Engineer: The target is a Methylobacterium protein of unassigned function: MAIANGACDRLVIGGTDRTRECSGKLLNTIYRNGRVGFYFVTDTGAALTFTGLGDKQVKPDPDTAVQPIDGVIFGYGGKTDRANAVGSCRFTNPYRKPGIVQCRADTSNGQFEASFRTDGNPPSVTNPR

The starting antibody Fv, numbered sequentially along each chain, is: VH: EVQLQQSGPELVQPGASVKISCKTSGYDFTKSRMHWVKQSHGKSLEWIGGIWASDGKASYKQSFKDKATLTVDKSSSTAYMELNSLTSEDSAVYYCATKSFEYWGQGTLVTVSA VL: DILLTQSPAILSVSPGERVSFSCRASQSIDILFHWFQQRINGSPRLLIEYASGLMSGIPSRFSGSGSGTDFTLTINSVESEDIADYYCQQSFSRVRTFGSGTKLEIK

Structure prediction before any mutation:
Amino acid sequence: MAIANGACDRLVIGGTDRTRECSGKLLNTIYRNGRVGFYFVTDTGAALTFTGLGDKQVKPDPDTAVQPIDGVIFGYGGKTDRANAVGSCRFTNPYRKPGIVQCRADTSNGQFEASFRTDGNPPSVTNPR
Amino acid sequence: EVQLQQSGPELVQPGASVKISCKTSGYDFTKSRMHWVKQSHGKSLEWIGGIWASDGKASYKQSFKDKATLTVDKSSSTAYMELNSLTSEDSAVYYCATKSFEYWGQGTLVTVSA
Amino acid sequence: DILLTQSPAILSVSPGERVSFSCRASQSIDILFHWFQQRINGSPRLLIEYASGLMSGIPSRFSGSGSGTDFTLTINSVESEDIADYYCQQSFSRVRTFGSGTKLEIK
Repeated sequence: MAIANGACDRLVIGGTDRTRECSGKLLNTIYRNGRVGFYFVTDTGAALTFTGLGDKQVKPDPDTAVQPIDGVIFGYGGKTDRANAVGSCRFTNPYRKPGIVQCRADTSNGQFEASFRTDGNPPSVTNPR
Repeated sequence: EVQLQQSGPELVQPGASVKISCKTSGYDFTKSRMHWVKQSHGKSLEWIGGIWASDGKASYKQSFKDKATLTVDKSSSTAYMELNSLTSEDSAVYYCATKSFEYWGQGTLVTVSA
Repeated sequence: DILLTQSPAILSVSPGERVSFSCRASQSIDILFHWFQQRINGSPRLLIEYASGLMSGIPSRFSGSGSGTDFTLTINSVESEDIADYYCQQSFSRVRTFGSGTKLEIK
């Protein structure tokens, strides 16, 4: 798991703008089945993860990647829901200049959007080995 | 550097009210939420509530809804908590903390004399 | 409210020993879980965010693990400066809750 510090420029969860609730943390997870997740955490109990198959990721240039998103996991005060999605996350190299992560997904439960700008510090990696 | 400076200790009588301040510096107060936490002597930490500095909207743990009132003054970057109708059960150290709990005030001791 | 149950209430160990603190949530909270240290006369200090994320400036002898309901804080070689109370917190719900704490003593 990698943790990036920064700020949200936008956070929309199920059609509701929750940008000010952004914790200032973005979690990037690689799951055991090759799926990846971009987890946008709030300090109010709302949460949003964009998920997709890591092997579908493309790099249109050396500093940019696009991750196709086929699922959204979102939570609200003790509940988590899942939705099939059509969308993507576009992100820059988090180890260079302030990184940008921009995600969008459309679902039957509404639209999900998130935009995160890092503070310029490298992400911290926290997986036990 | 982020700093949260709380007002000094309070010795008060039962039934009185007290207002604790938390003056902030080193970050954008108006883009943040301020949390308040109670710690009774020898006991755990208990979340009281939080307030958005941008619009003054607060939320509370249900047990504190009628006990605590959270306010902010944007011009001075200061958060306040008022505790009303004090009893000995309210004797504790009270902390302010930033939205991720990364930075805490030094604590304000409130002692309600019997 | 989500209940966090810490165990044991007191840990007494010798310097250099490995120690583990346990916290259990009353429901699944994913990894929205944090550990705090509080030394005598001090304010709480965030040690670990999101179950396993070590905060900047915290010694590497501290580590966290777990997800869902069961969480562990570990100090792999206890030092005298680690004498403190340790609290867990969840951020899964709108109402933040803390565990009752575990006191670490060094013999």

Analyst: All structures and effects on binding here are computer predictions, not measurements.

Engineer: What does VH Trp52His do?

Analyst: Predicted affinity is higher. In CDR-H2, tryptophan lies against target Arg20, Glu21 and Thr44, while histidine keeps only Arg20. Elsewhere, VH Lys99 gains a hydrogen bond to the target's Ser23 backbone, so the smaller ring may let neighboring loops settle better. This becomes the parent sequence.

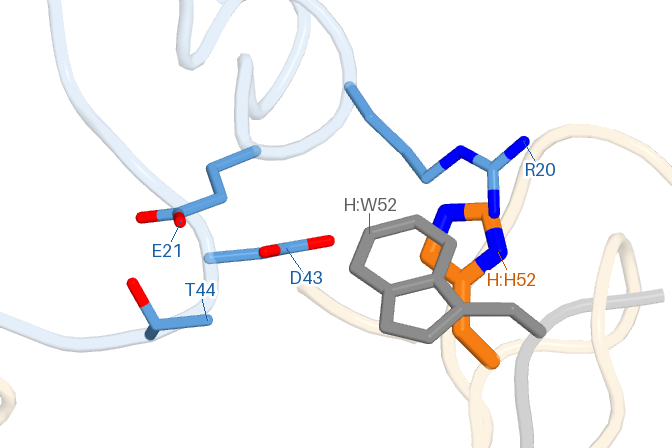
VH Trp52His near target Arg20, Glu21 and Thr44, with the old side chain gray, the new one orange and target residues blue. The close-ups each come from a single predicted structure, whose polar contacts are dashed; only those that persist from model to model count as bonds in the text.

Engineer: How about VH Arg33Asn and Ser54Asp with VL Leu54Trp?

Analyst: Predicted affinity is much lower, so the parent stays. VH Arg33 in CDR-H1 had a salt bridge to target Asp43, while VH Ser54 and VL Leu54 only grazed target Arg20 and Thr126, respectively. Losing that charge pair could matter, but the mutant has no reliable modelled binding position to inspect.

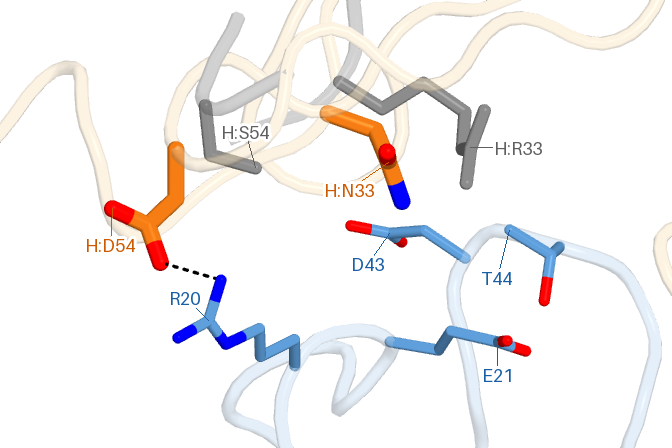
VH Arg33Asn and Ser54Asp near target Arg20 and Asp43.

Engineer: And VH Lys99Arg with Ser100Asn, in CDR-H3?

Analyst: This gives much higher predicted affinity, and both mutations join the parent. Arginine keeps lysine's hydrogen bond to the target's Ser23 backbone, adds the Cys22 backbone and reaches Asp43. Serine had no stable contact, whereas asparagine bonds to the Ser23 backbone and rests against Lys25. Both offer several hydrogen-bond donors, which plausibly suits an exposed loop backbone.

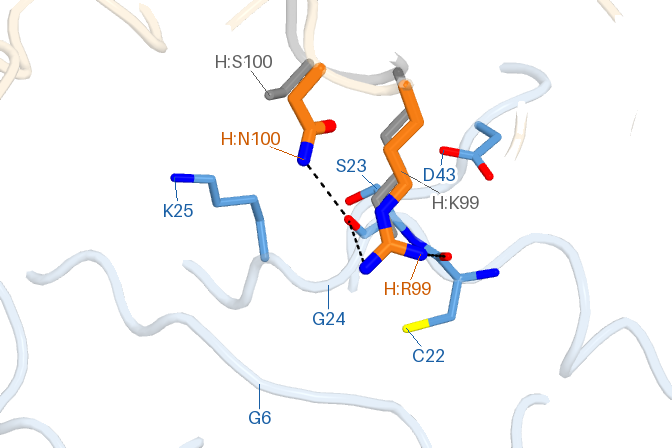
VH Lys99Arg and Ser100Asn near target Cys22, Ser23, Lys25 and Asp43.

Engineer: What happens with VH Ser54Arg plus VL Asp30Gly and Gly53Ile?

Analyst: Predicted affinity is far lower, and the parent is kept. VH Ser54 hydrogen-bonded to target Arg20, and arginine puts a like charge there instead. Glycine in CDR-L1 loses aspartate's hydrogen bond to target Tyr39. Isoleucine in CDR-L2 fits against target Met1, Ile3 and Thr126, which glycine only skimmed. Repulsion and the lost bond may outweigh that packing, though the effects are not separated.

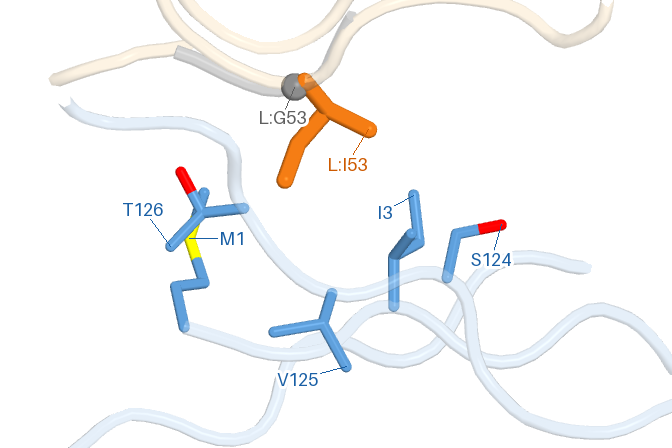
VL Gly53Ile near target Met1, Ile3 and Thr126.

Engineer: What of VH His52Arg and Asn100Asp with VL Arg94Thr?

Analyst: The result is much lower predicted affinity, so none is retained. VH position 52 trades a hydrogen bond to the target's Arg20 backbone for a salt bridge with Asp43. VL position 94 touches target Thr44 either way. The binder shifts, and both VH Asp100 and Arg99 lose hold of target Ser23. Aspartate lacks asparagine's side-chain donor, which may contribute.

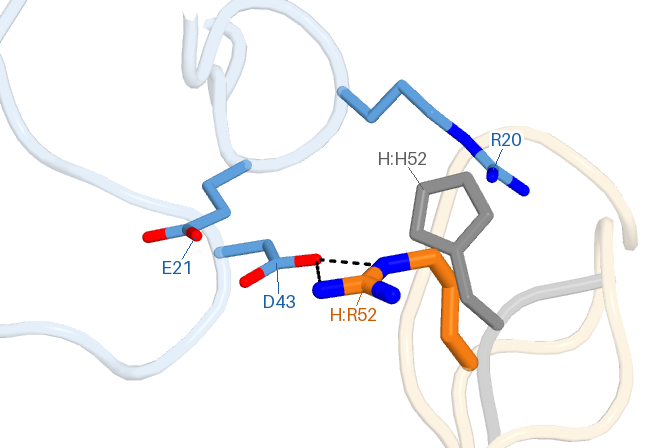
VH His52Arg near target Arg20, Glu21 and Asp43.

Engineer: How does the design with VL Ala51Ile, Phe92Trp and Ser93Glu fare?

Analyst: Its predicted affinity is higher, making it the new parent. In CDR-L2, isoleucine reaches target Pro128 where alanine had no lasting contact, and neighboring VL Ser52 gains a hydrogen bond to target Thr126. In CDR-L3, tryptophan keeps the backbone bond to target Ala46 and moves from Gly78 to Thr80, adding a hydrogen bond. Glutamate replaces serine's faint contacts with a salt bridge to target Lys79. This design alone cannot apportion the credit.

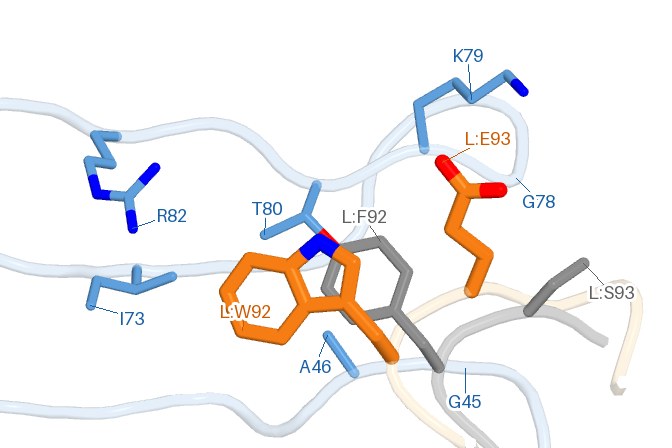
VL Phe92Trp and Ser93Glu near target Ala46, Gly78, Lys79 and Thr80.

Engineer: What about VL Ile31Phe, Trp92Phe and Glu93Ser?

Analyst: Predicted affinity is about the same, and the parent stands. Position 31 keeps target Tyr39 and exchanges Leu27 for Met1 and Thr29. The reversions give up the Thr80 hydrogen bond and Lys79 salt bridge, while VL Arg94 and Arg96 gain bonds to the target backbone at Thr44 and Asp43, respectively. Those gains may offset the losses.

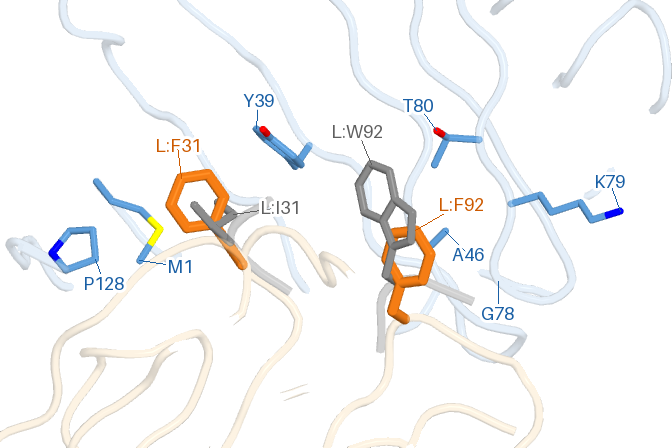
VL Trp92Phe and Ile31Phe near target Met1, Tyr39, Ala46 and Thr80.

Engineer: And VH Arg99Lys with VL Gly53Gln and Glu93Trp?

Analyst: Here predicted affinity is far lower, leaving the parent in place. Lysine still touches target Ser23 but loses arginine's bonds to the Cys22 and Ser23 backbone. Tryptophan swaps the Lys79 salt bridge for contact with target Gly77 and Gly78. Glutamine adds hydrogen bonds to target Thr126, yet VL Ile51 leaves target Pro128. A weakened CDR-H3 grip or a displaced CDR-L2 could be responsible.

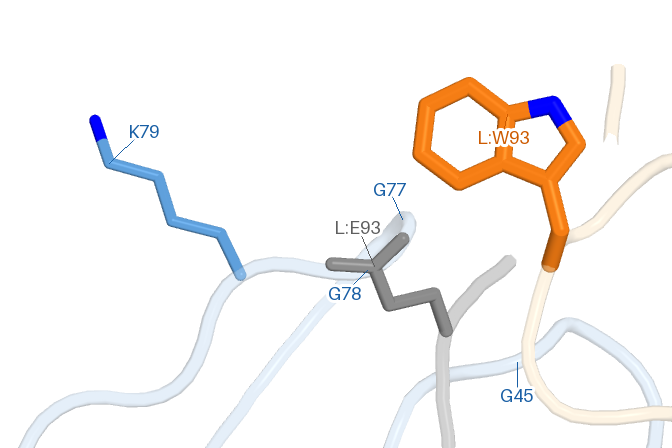
VL Glu93Trp near target Gly77, Gly78 and Lys79.

Engineer: What does VL Ile31Phe do alone?

Analyst: It leaves predicted affinity essentially unchanged and is not adopted. Isoleucine touches target Leu27 and Tyr39, while phenylalanine spreads over Met1, Thr29, Tyr31, Tyr39 and Pro128. This patch seems to accept either hydrophobic side chain without rewarding broader contact.

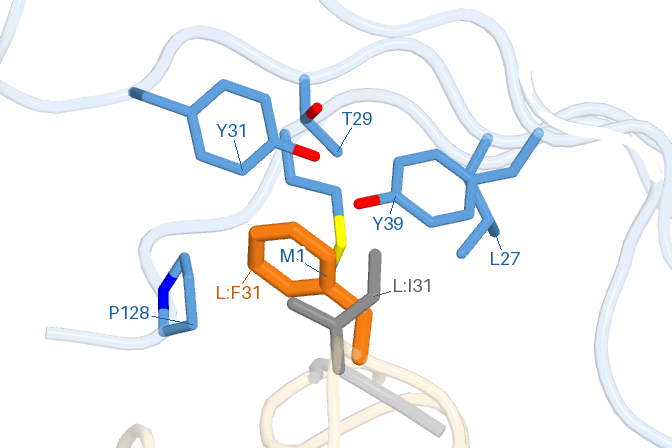
VL Ile31Phe near target Met1, Leu27, Thr29, Tyr31, Tyr39 and Pro128.

Engineer: And VL Tyr50His?

Analyst: Predicted affinity is much lower, so tyrosine stays. Its CDR-L2 ring covers target Met1, Ile3, Lys25, Leu27 and Val41, whereas histidine reaches only Lys25 and Leu27. VL Trp92 also loses its hydrogen bonds to target Ala46 and Thr80. The smaller, more polar ring probably covers this largely hydrophobic strand surface too poorly to steady VL.

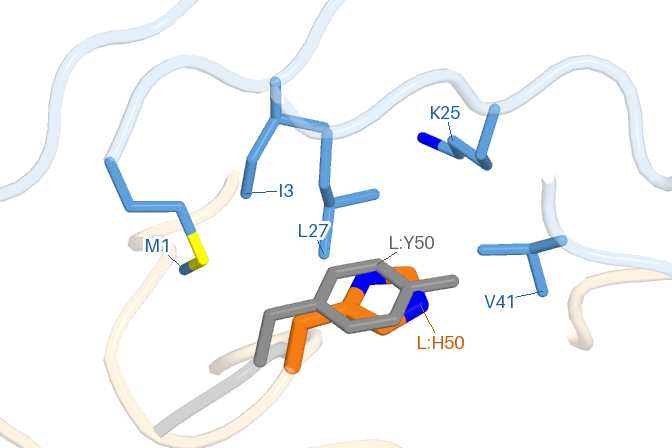
VL Tyr50His near target Met1, Ile3, Lys25, Leu27 and Val41.

Engineer: How about VL Gly53Arg with Ser91Asp?

Analyst: The pair has far lower predicted affinity and is dropped. Arginine fills out glycine's light contact with target Ile3 and Thr126 and bonds to Ser124, but brings positive charge near Lys25. VL Ser52 loses its hold on target Thr126, and aspartate in CDR-L3 loses serine's slight contact with target Gly45 and Ala46. Isoleucine, glutamine and arginine at VL position 53 all appear in poorer designs, suggesting bulk is unwelcome, though none comes alone.

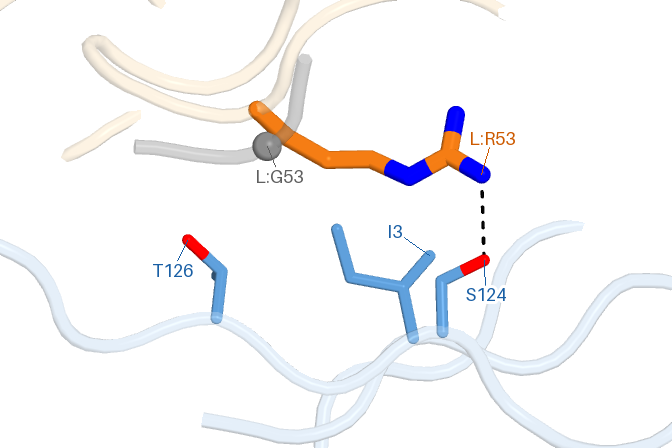
VL Gly53Arg near target Ile3, Ser124 and Thr126.

Engineer: What happens with VH Asn100Ser?

Analyst: Predicted affinity is lower, so the parent keeps asparagine. It bonds to both the backbone and side chain of target Ser23 and touches Lys25, while serine holds neither residue, probably being too short. VH Arg99 loses its Ser23 bond too, so asparagine appears to support its neighbor.

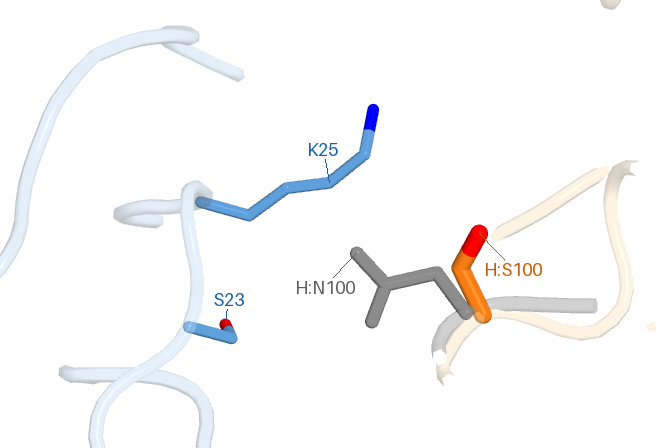
VH Asn100Ser near target Ser23 and Lys25.

Engineer: And VH His35Asn, Asp55Tyr and Asn100Leu?

Analyst: Together they give much lower predicted affinity and are not carried forward. Position 35 loses a marginal contact with target Asp43, and tyrosine gives up aspartate's salt bridge to Arg20. Leucine still touches target Ser23 and Lys25, but its side chain cannot hydrogen-bond. VH His52 and Arg99 also lose their bonds to the target backbone, suggesting that bulk cannot replace this polar network.

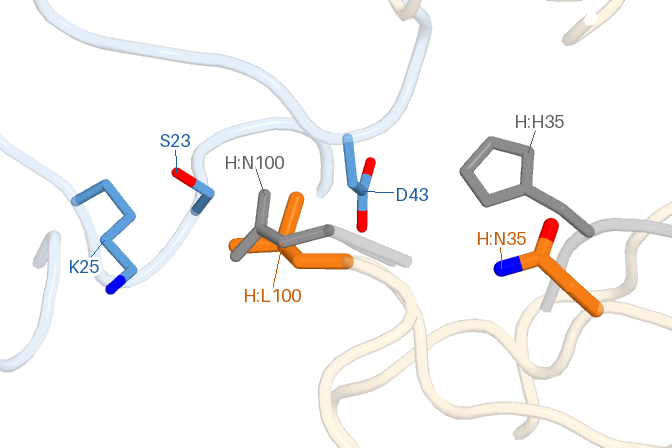
VH Asn100Leu and His35Asn near target Ser23, Lys25 and Asp43.

Engineer: What about VL Trp92Phe with Glu93Ser?

Analyst: Predicted affinity barely changes, and the parent remains. Phenylalanine keeps the backbone bond to target Ala46 and still touches Thr80, but the Thr80 hydrogen bond and Lys79 salt bridge go. VL Arg96 regains its bond to the target's Asp43 backbone. Since undoing both costs little, VL Ala51Ile probably supplied most of that trio's earlier gain.

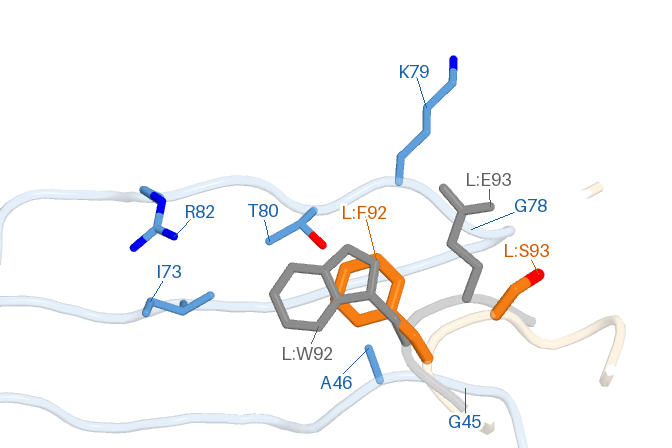
VL Trp92Phe and Glu93Ser near target Ala46, Lys79 and Thr80.

Engineer: Which design is best overall?

Analyst: The parent carrying VH Trp52His, Lys99Arg and Ser100Asn with VL Ala51Ile, Phe92Trp and Ser93Glu. Its predicted affinity is far higher than at the start, and its interface is confidently modelled.

Its sequence is: VH: EVQLQQSGPELVQPGASVKISCKTSGYDFTKSRMHWVKQSHGKSLEWIGGIHASDGKASYKQSFKDKATLTVDKSSSTAYMELNSLTSEDSAVYYCATRNFEYWGQGTLVTVSA VL: DILLTQSPAILSVSPGERVSFSCRASQSIDILFHWFQQRINGSPRLLIEYISGLMSGIPSRFSGSGSGTDFTLTINSVESEDIADYYCQQSWERVRTFGSGTKLEIK

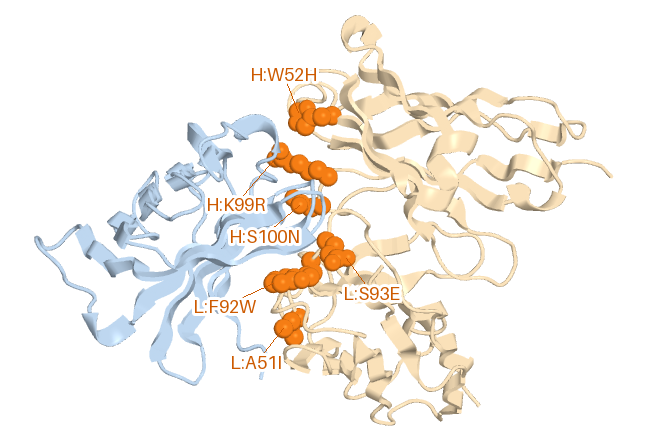
The final complex, with the target pale blue, the binder pale orange and side chains that differ from the start as orange spheres.

Engineer: What does this target want from a binder?

Analyst: The predictions favor polar partners from VH: Arg99 and especially Asn100 bonding to the target's Cys22–Ser23 loop, and histidine over tryptophan at position 52, beside target Arg20. The best design also pairs VH Arg33 with target Asp43 and VH Asp55 with target Arg20, though neither is tested alone.

From VL, they favor the large ring of Tyr50 across target Met1, Ile3, Leu27 and Val41, and probably hydrophobic Ile51 against target Pro128. There is latitude at VL position 31, and at 92 and 93 as a pair.

They argue against histidine at VL position 50 and against losing the amide at VH position 100. More tentatively, they disfavor bulk at VL Gly53 and new positive charge beside target Arg20 or Lys25.